# Side-chain replacements in a nanobody against a Planococcaceae DUF4279 protein

The target, a DUF4279 domain-containing protein from Planococcaceae (possibly one domain of it): MEQTSFYTYIKLAGNDDFPLNEVTARLQIEPTEAWRVGDKVRPNSPLERFYTCWLYKIGPVKSLDVDDVLVPLYERFHSKVDSINALKEQYDLSVRIVVVIEIENGEKPALTIAPTFSQFASSMGAEIDIDLYAYAYSEVSHD

The starting nanobody: EVQLVESGGGVVQPGGSLRLSCVASRIIVGNSLMAWYRQTPGNQRDWLATIGPQGSTRYADSVKGRFTVSRDNAKNTVYLQMNSLRPEDTALYYCRDLASDYWGQGTLVTVSS

Predicted structure:
């Protein structure tokens, strides 16, 4: 049976040529995904990336509690806010936090953004973008 | 929902100029990596220009020197100034928030004699 799940990521995106290795070094965090302008979107794809991105993802986690991904993200990055803001200023970066919610079988999670998380996002000028998918109820599969 | 609303398209003669506008809601243009694209029927969207949160800009070779991207943070609006327009600039023009992949509905520019 499919279960409701979450994942979240923080994305640092720049127009061109910012040094991904410097971001990693200054944050002391390896990205889970990174690309540069001109990289192929997938192996063998004709599509190329139009911006440079450093991204750190938590999850997916099967859960009804959004804090199972938000708390780990906060714990990883809350001490890095000044470094992130310095990188934003130096390289003209956009910072965004995305929360993806995949609801299964009507199992609706509680979605609470704690004040500490709100302040953390706001301190970086980071919008919290919630991408919610609600799937239809599934029946027992017969295979 | 993020909404990006393009306007300012129209019919113009070759050599003419137009200024396109993209008004955003539910995102802050001044915190975002914003871009312009165009599309002709049956083709993929072509990237034209990008402006970063602090105003750095980058342009496709096909439009360098003719197009200028800018913004007005107080109006939450991104602009594309298009000069020296050519018939091959005829297209549907889109605004996009690159970091979250939101697109506008587009505004039509027709360059014809």

The target site combined strand residues (Lys11, Ala13, Gly14, Ser94, Arg96), loop residues (notably Asn15, Asp16, Phe50, Tyr51, Asp92, Leu93, Gly125, Glu127) and helical Lys88 and Glu89. The nanobody's CDR1 reached from target Glu127 to Tyr51, CDR2 lay against Asn15 and Asp92, and CDR3 met Lys11, Tyr51 and Arg96. Numbering runs sequentially along each chain, not by an antibody scheme. All structures and binding outcomes here were computed; none was measured.

Variant 1. T50S and Q54L changed CDR2, where Thr50 rested on target Asn15, and Gln54 lay against target Glu89 and Asp92 while hydrogen-bonding to the Lys88 and Glu89 backbones. The pair was predicted to be advantageous and was carried forward. Ser50 only grazed Asn15, and Leu54 kept the packing without the side-chain hydrogen bonds. Those bonds were apparently dispensable, though neither replacement can be credited alone.

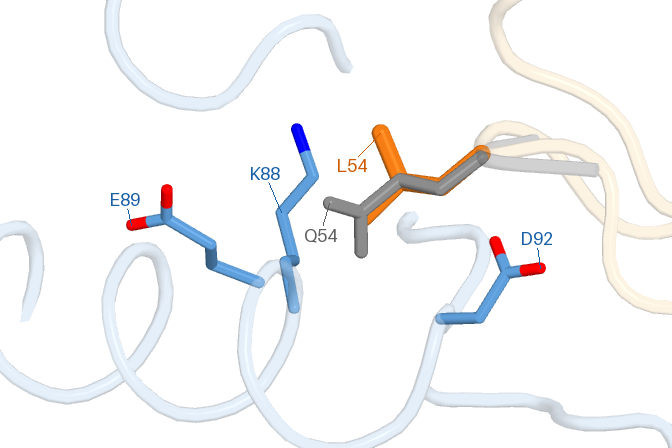
Q54L beside target Lys88, Glu89 and Asp92, with the old side chain gray, the new one orange and target residues blue. Each close-up shows one of several predicted models, with close polar atoms joined by dashes; a bond that most other predictions lack is treated as absent in the text.

Variant 2. I28K and S56D replaced Ile28, whose backbone bonded to target Glu127, and Ser56, which hydrogen-bonded to target Asn15 and Asp92. The variant ranked far below the best design so far and could not be placed reliably on the target. Repulsion between the new carboxylate and Asp92 was one possible cause.

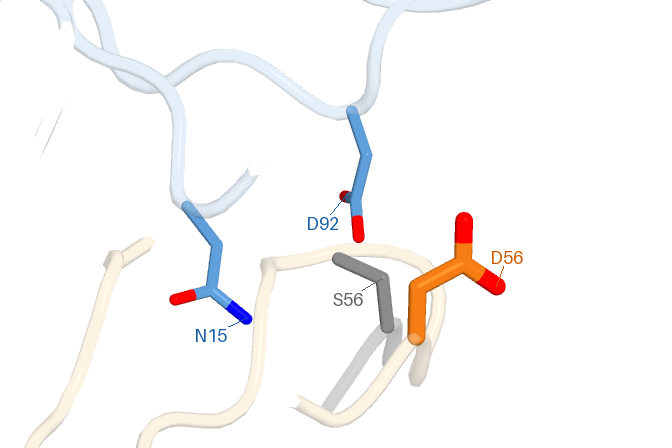
S56D with target Asn15 and Asp92.

Variant 3. S56L alone removed the serine hydroxyl that bonded to target Asp92. It was predicted to be very damaging, and no dependable binding arrangement emerged. A branched hydrocarbon probably had little to offer this polar, acidic patch.

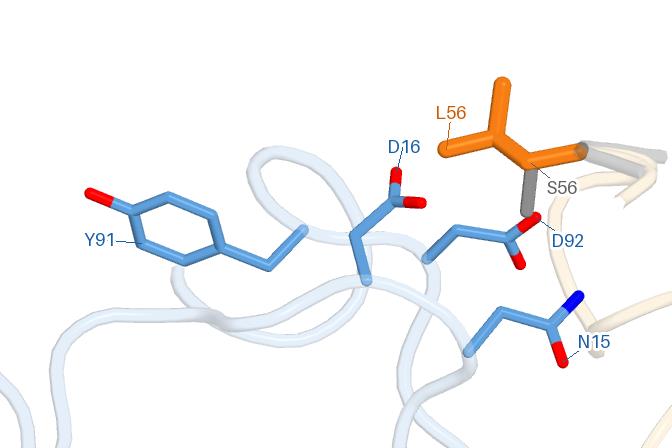
S56L overlaid on the earlier design's pose, with target Asn15, Asp16, Tyr91 and Asp92.

Variant 4. S50N and G52K enlarged two binder residues that brushed target Asn15, with Gly52 also skimming target Asp92. The modelled interaction became much weaker, leaving the geometry uncertain. Lysine may have been too large for the glycine's space, although asparagine could have contributed.

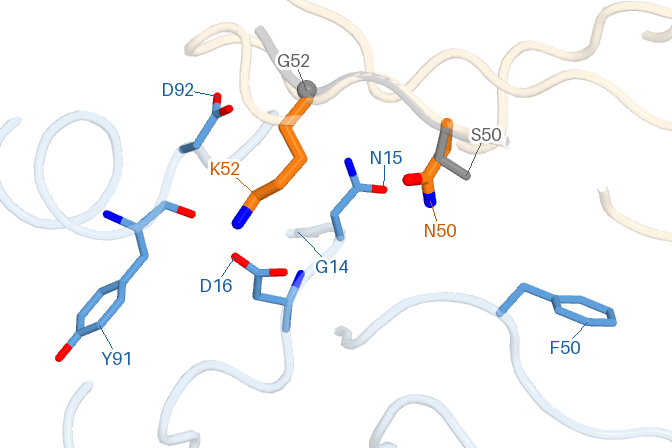
G52K and S50N overlaid on the earlier design's pose, with target Gly14, Asn15, Asp16, Phe50, Tyr91 and Asp92.

Variant 5. S50W put a bulky indole where serine had lightly touched target Asn15. The variant ranked lower. Trp50 packed against Asn15 and binder Arg58 gained salt bridges to target Asp16 and Asp17, but binder Leu33 lost its packing on target Asn15 and Tyr51, as did binder Trp47 on target Phe50. The ring seemingly disturbed its neighbours.

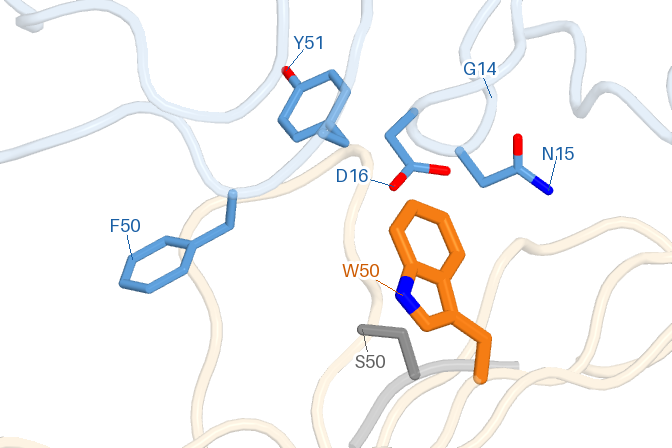
S50W among target Gly14, Asn15, Asp16, Phe50 and Tyr51.

Variant 6. A99L extended a CDR3 alanine whose backbone bonded to target Lys11. The modelled interaction got stronger, and the replacement joined T50S and Q54L in the best design so far. Leu99 nestled against target Ala13, Tyr51 and Arg96, and binder Asn31 regained a backbone bond to target Ser94. Leucine likely covered nonpolar surface that alanine could not reach.

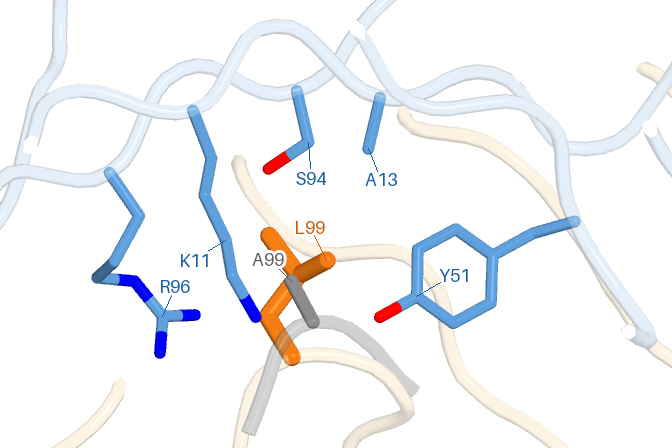
A99L with target Lys11, Ala13, Tyr51, Ser94 and Arg96.

Variant 7. L54S shortened the leucine lying on target Glu89 and Asp92, while S56Y enlarged the serine bonded to target Asn15 and Asp92. Together they were predicted to be very harmful. Ser54 hydrogen-bonded to Asp92 and Tyr56 to target Asp16, but the Glu89 packing disappeared. Binder Pro53 also lost its packing on target Leu93, and binder Gly55 its bond to Asp92, suggesting a less well seated loop.

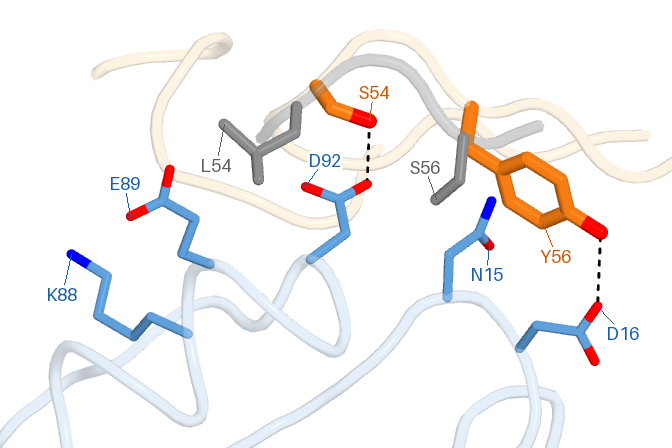
S56Y and L54S with target Asn15, Asp16, Lys88, Glu89 and Asp92.

Variant 8. S56D, now alone, exchanged the hydroxyl bonded to target Asp92 for a carboxylate. The variant ranked far lower, with no trustworthy placement. Aspartate therefore did not need I28K to cause a large predicted loss, plausibly because target Asp16 and Asp92 repelled it.

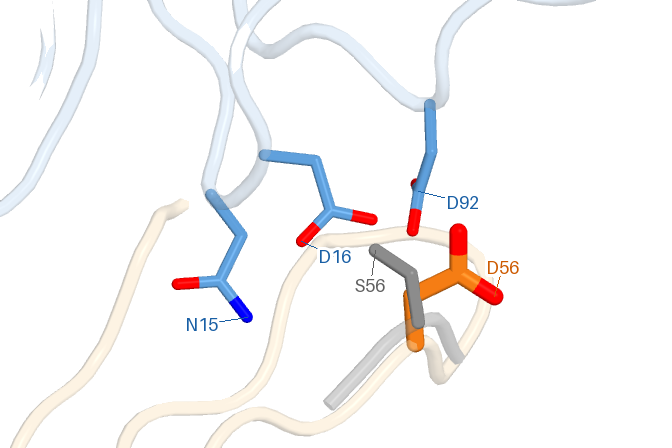
S56D near target Asn15, Asp16 and Asp92.

Variant 9. S50T restored threonine beside target Asn15, and L99E replaced the leucine touching target Ala13, Tyr51 and Arg96. The combination was predicted to be severely damaging, and its contacts could not be assigned. Since the starting design had accommodated Thr50, the charge at binder position 99 was the likelier cause.

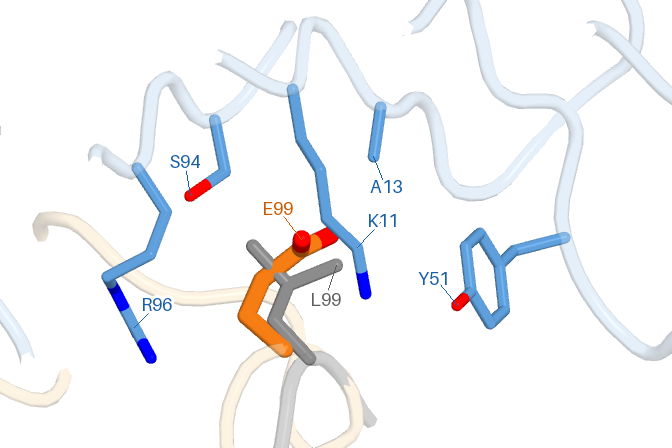
L99E overlaid on the earlier design's pose, with target Lys11, Ala13, Tyr51, Ser94 and Arg96.

Variant 10. S50T, at the contact with target Asn15, came with L54N, which replaced the leucine on target Glu89 and Asp92. The modelled interaction weakened. Thr50 kept serine's contacts, but Asn54 no longer packed against Glu89, and binder Arg58 lost its packing on target Asp16. Reduced surface coverage may explain the drop.

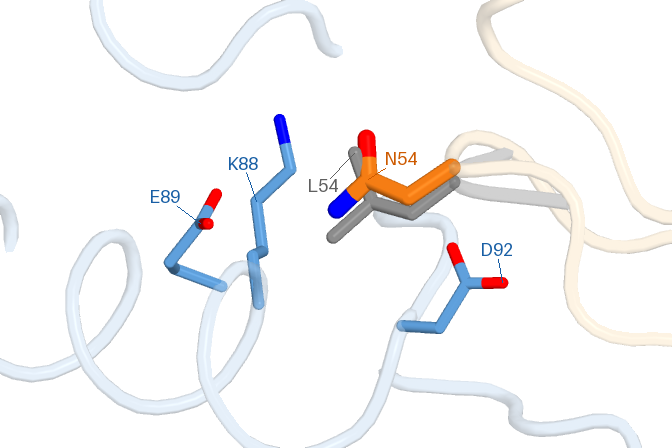
L54N beside target Lys88, Glu89 and Asp92.

Variant 11. P53Y replaced a proline resting on target Asp92, Leu93 and Ser94. It was predicted to be tolerated, ranking about level, and was not kept. Tyr53 reached target Lys88 and hydrogen-bonded to Glu89, while the Ser94 packing and binder Gly55's bond to Asp92 were lost. Gains and losses perhaps cancelled.

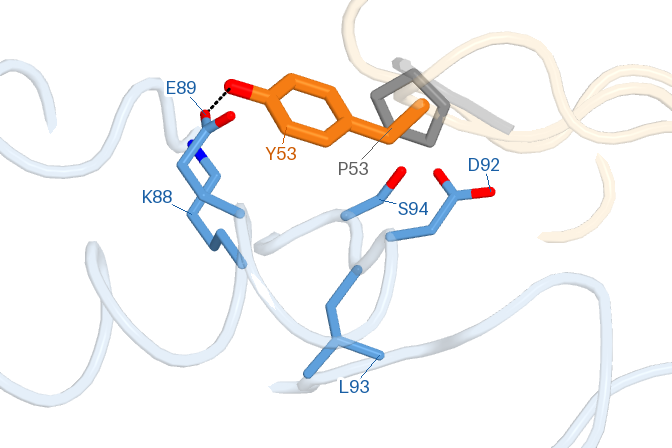
P53Y with target Lys88, Glu89, Asp92, Leu93 and Ser94.

Variant 12. R58I removed an arginine that lay against target Asp16 and bonded to the target Phe50 backbone. This was predicted to be harmful. Ile58 touched target Asn15 instead, while binder Leu33 and Ser50 each lost an interaction with that residue. Arginine's reach, charge and hydrogen-bond donors probably suited this spot better.

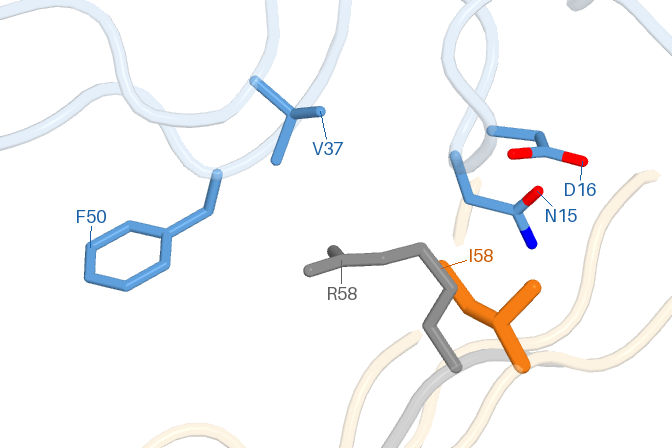
R58I with target Asn15, Asp16, Val37 and Phe50.

Variant 13. L54M and L99E replaced two leucines, the first on target Glu89 and Asp92, the second on target Ala13, Tyr51 and Arg96. The variant ranked far lower. Met54 preserved leucine's contacts and Glu99 formed salt bridges with target Lys11 and Arg96, so the contacts do not readily explain the result. Stripping water from the carboxylate may have cost more than those bridges repaid.

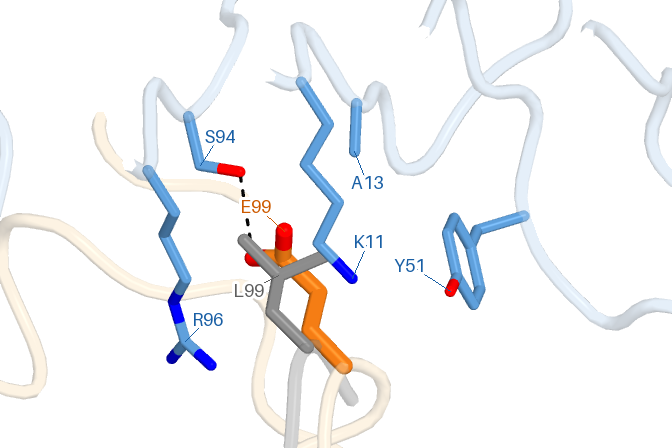
L99E among target Lys11, Ala13, Tyr51, Ser94 and Arg96.

Variant 14. P53Y and L99F put aromatic rings in place of the proline on target Asp92, Leu93 and Ser94 and the leucine on target Ala13, Tyr51 and Arg96. The modelled interaction weakened sharply. Tyr53 packed only on target Lys88, while Phe99 gained packing on target Lys11 and Ser94 but lost Tyr51. Because P53Y alone had appeared harmless, phenylalanine or the combination was probably responsible.

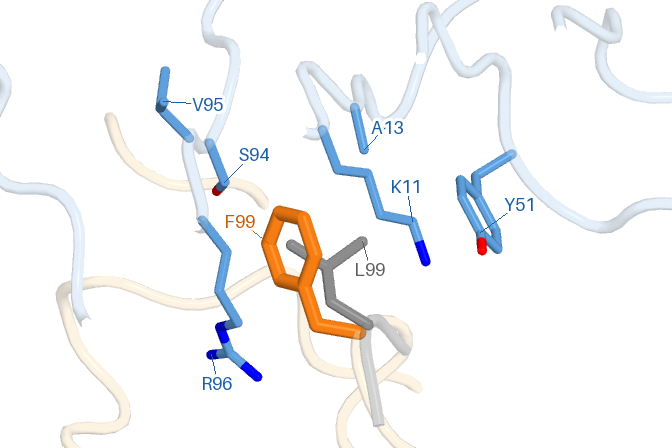
L99F with target Lys11, Ala13, Tyr51, Ser94, Val95 and Arg96.

Variant 15. I28T changed the isoleucine against target Glu127, and G52A added a methyl to the glycine skimming target Asn15 and Asp92. The pair was predicted to be helpful, and both entered the best design so far. Thr28 added a side-chain hydrogen bond to Glu127, and Ala52 packed against Asp92. Either a donor facing the carboxylate or a small gap being filled could account for the gain.

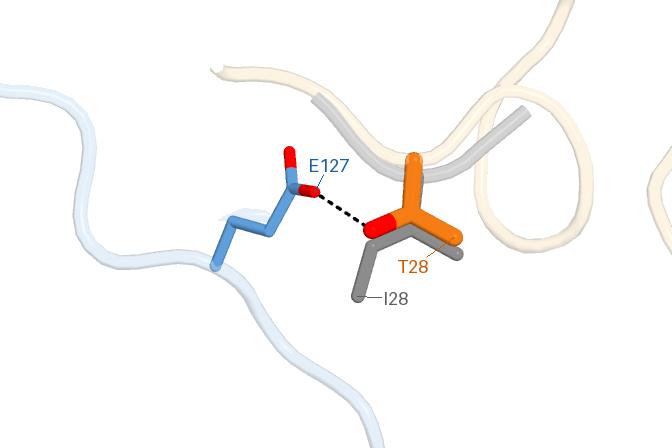
I28T beside target Glu127.

Variant 16. L33F enlarged the CDR1 leucine seated on target Ala13, Gly14, Asn15 and Tyr51, while S50T altered the serine bonded to Asn15. The variant ranked much lower, without a credible docked structure. The ring may have overfilled a close-fitting site, possibly aggravated by threonine's extra methyl.

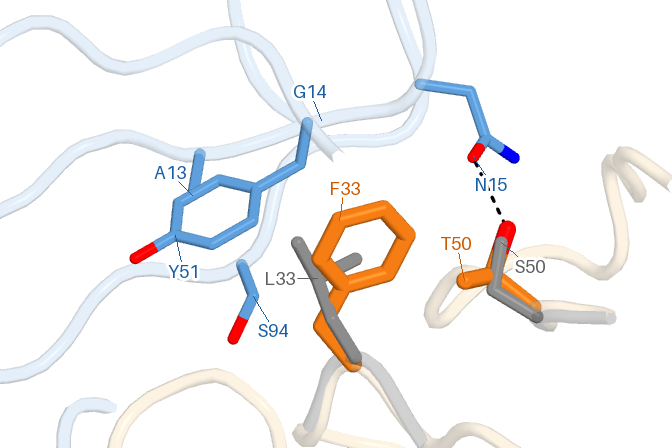
L33F and S50T with target Ala13, Gly14, Asn15, Tyr51 and Ser94.

Variant 17. N31T replaced the asparagine whose backbone bonded to target Ser94, and L33D replaced the leucine spanning target Ala13, Gly14, Asn15 and Tyr51. They were predicted to be highly damaging, and the binding orientation was unresolved. Burying a charge in leucine's place was a likely cause, though it was not tested separately.

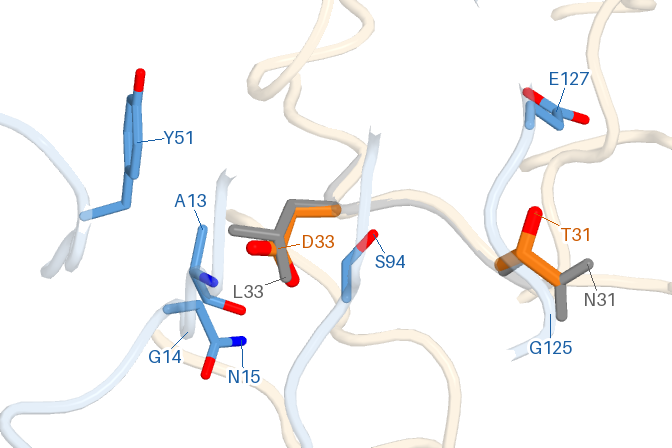
L33D and N31T overlaid on the earlier design's pose, with target Ala13, Gly14, Asn15, Tyr51, Ser94, Gly125 and Glu127.

Variant 18. N31L and S56K changed the asparagine bonded to target Ser94 and the serine bonded to target Asn15 and Asp92. The variant ranked higher, and both replacements were kept. The backbone bonds at both positions survived, Leu31 added packing on target Gly125, and Lys56 lay along target Asp16 and Asp92, forming a salt bridge with Asp16. Charge complementarity could explain why lysine fitted where aspartate and leucine had not, although Leu31's share is unknown.

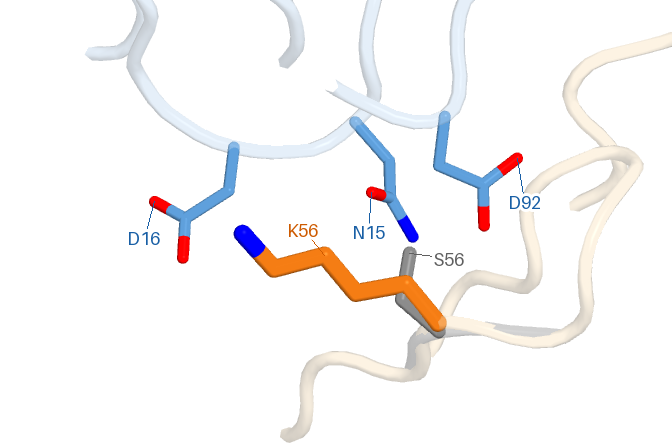
S56K with target Asn15, Asp16 and Asp92.

Variant 18 was the best overall. It carried I28T, N31L, T50S, G52A, Q54L, S56K and A99L, ranked far above the start, and had a confidently predicted interface.

Its sequence: EVQLVESGGGVVQPGGSLRLSCVASRITVGLSLMAWYRQTPGNQRDWLASIAPLGKTRYADSVKGRFTVSRDNAKNTVYLQMNSLRPEDTALYYCRDLLSDYWGQGTLVTVSS

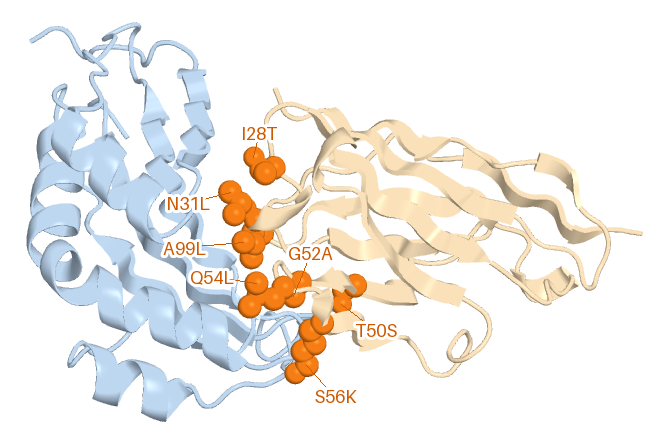
The whole final complex, with the target pale blue, the binder pale orange and side chains that differ from the start as orange spheres.

The predictions favored medium-sized hydrophobic side chains around target Ala13 and Tyr51, supplied by binder Leu33 and Leu99. Variants with acidic or aromatic residues at either position ranked far lower, though each carried a second replacement. Other binder contacts persisted untested: Tyr37 and Trp47 on target Phe50, Leu98 on target Tyr51, and Ser32 and Asp97 with target Arg96.

Facing the acidic patch of target Asp16, Glu89 and Asp92, the predictions favored a CDR2 with small residues at 50 and 52, leucine at 54, lysine or serine at 56, and arginine at 58, while position 53 accepted proline or tyrosine. In CDR1, the favored design offered a threonine hydroxyl from position 28 to target Glu127 and leucine from 31 to target Gly125. The predictions argued against aspartate or leucine at binder position 56, bulk at 50 and possibly 52, and new polar contacts gained at the expense of existing packing.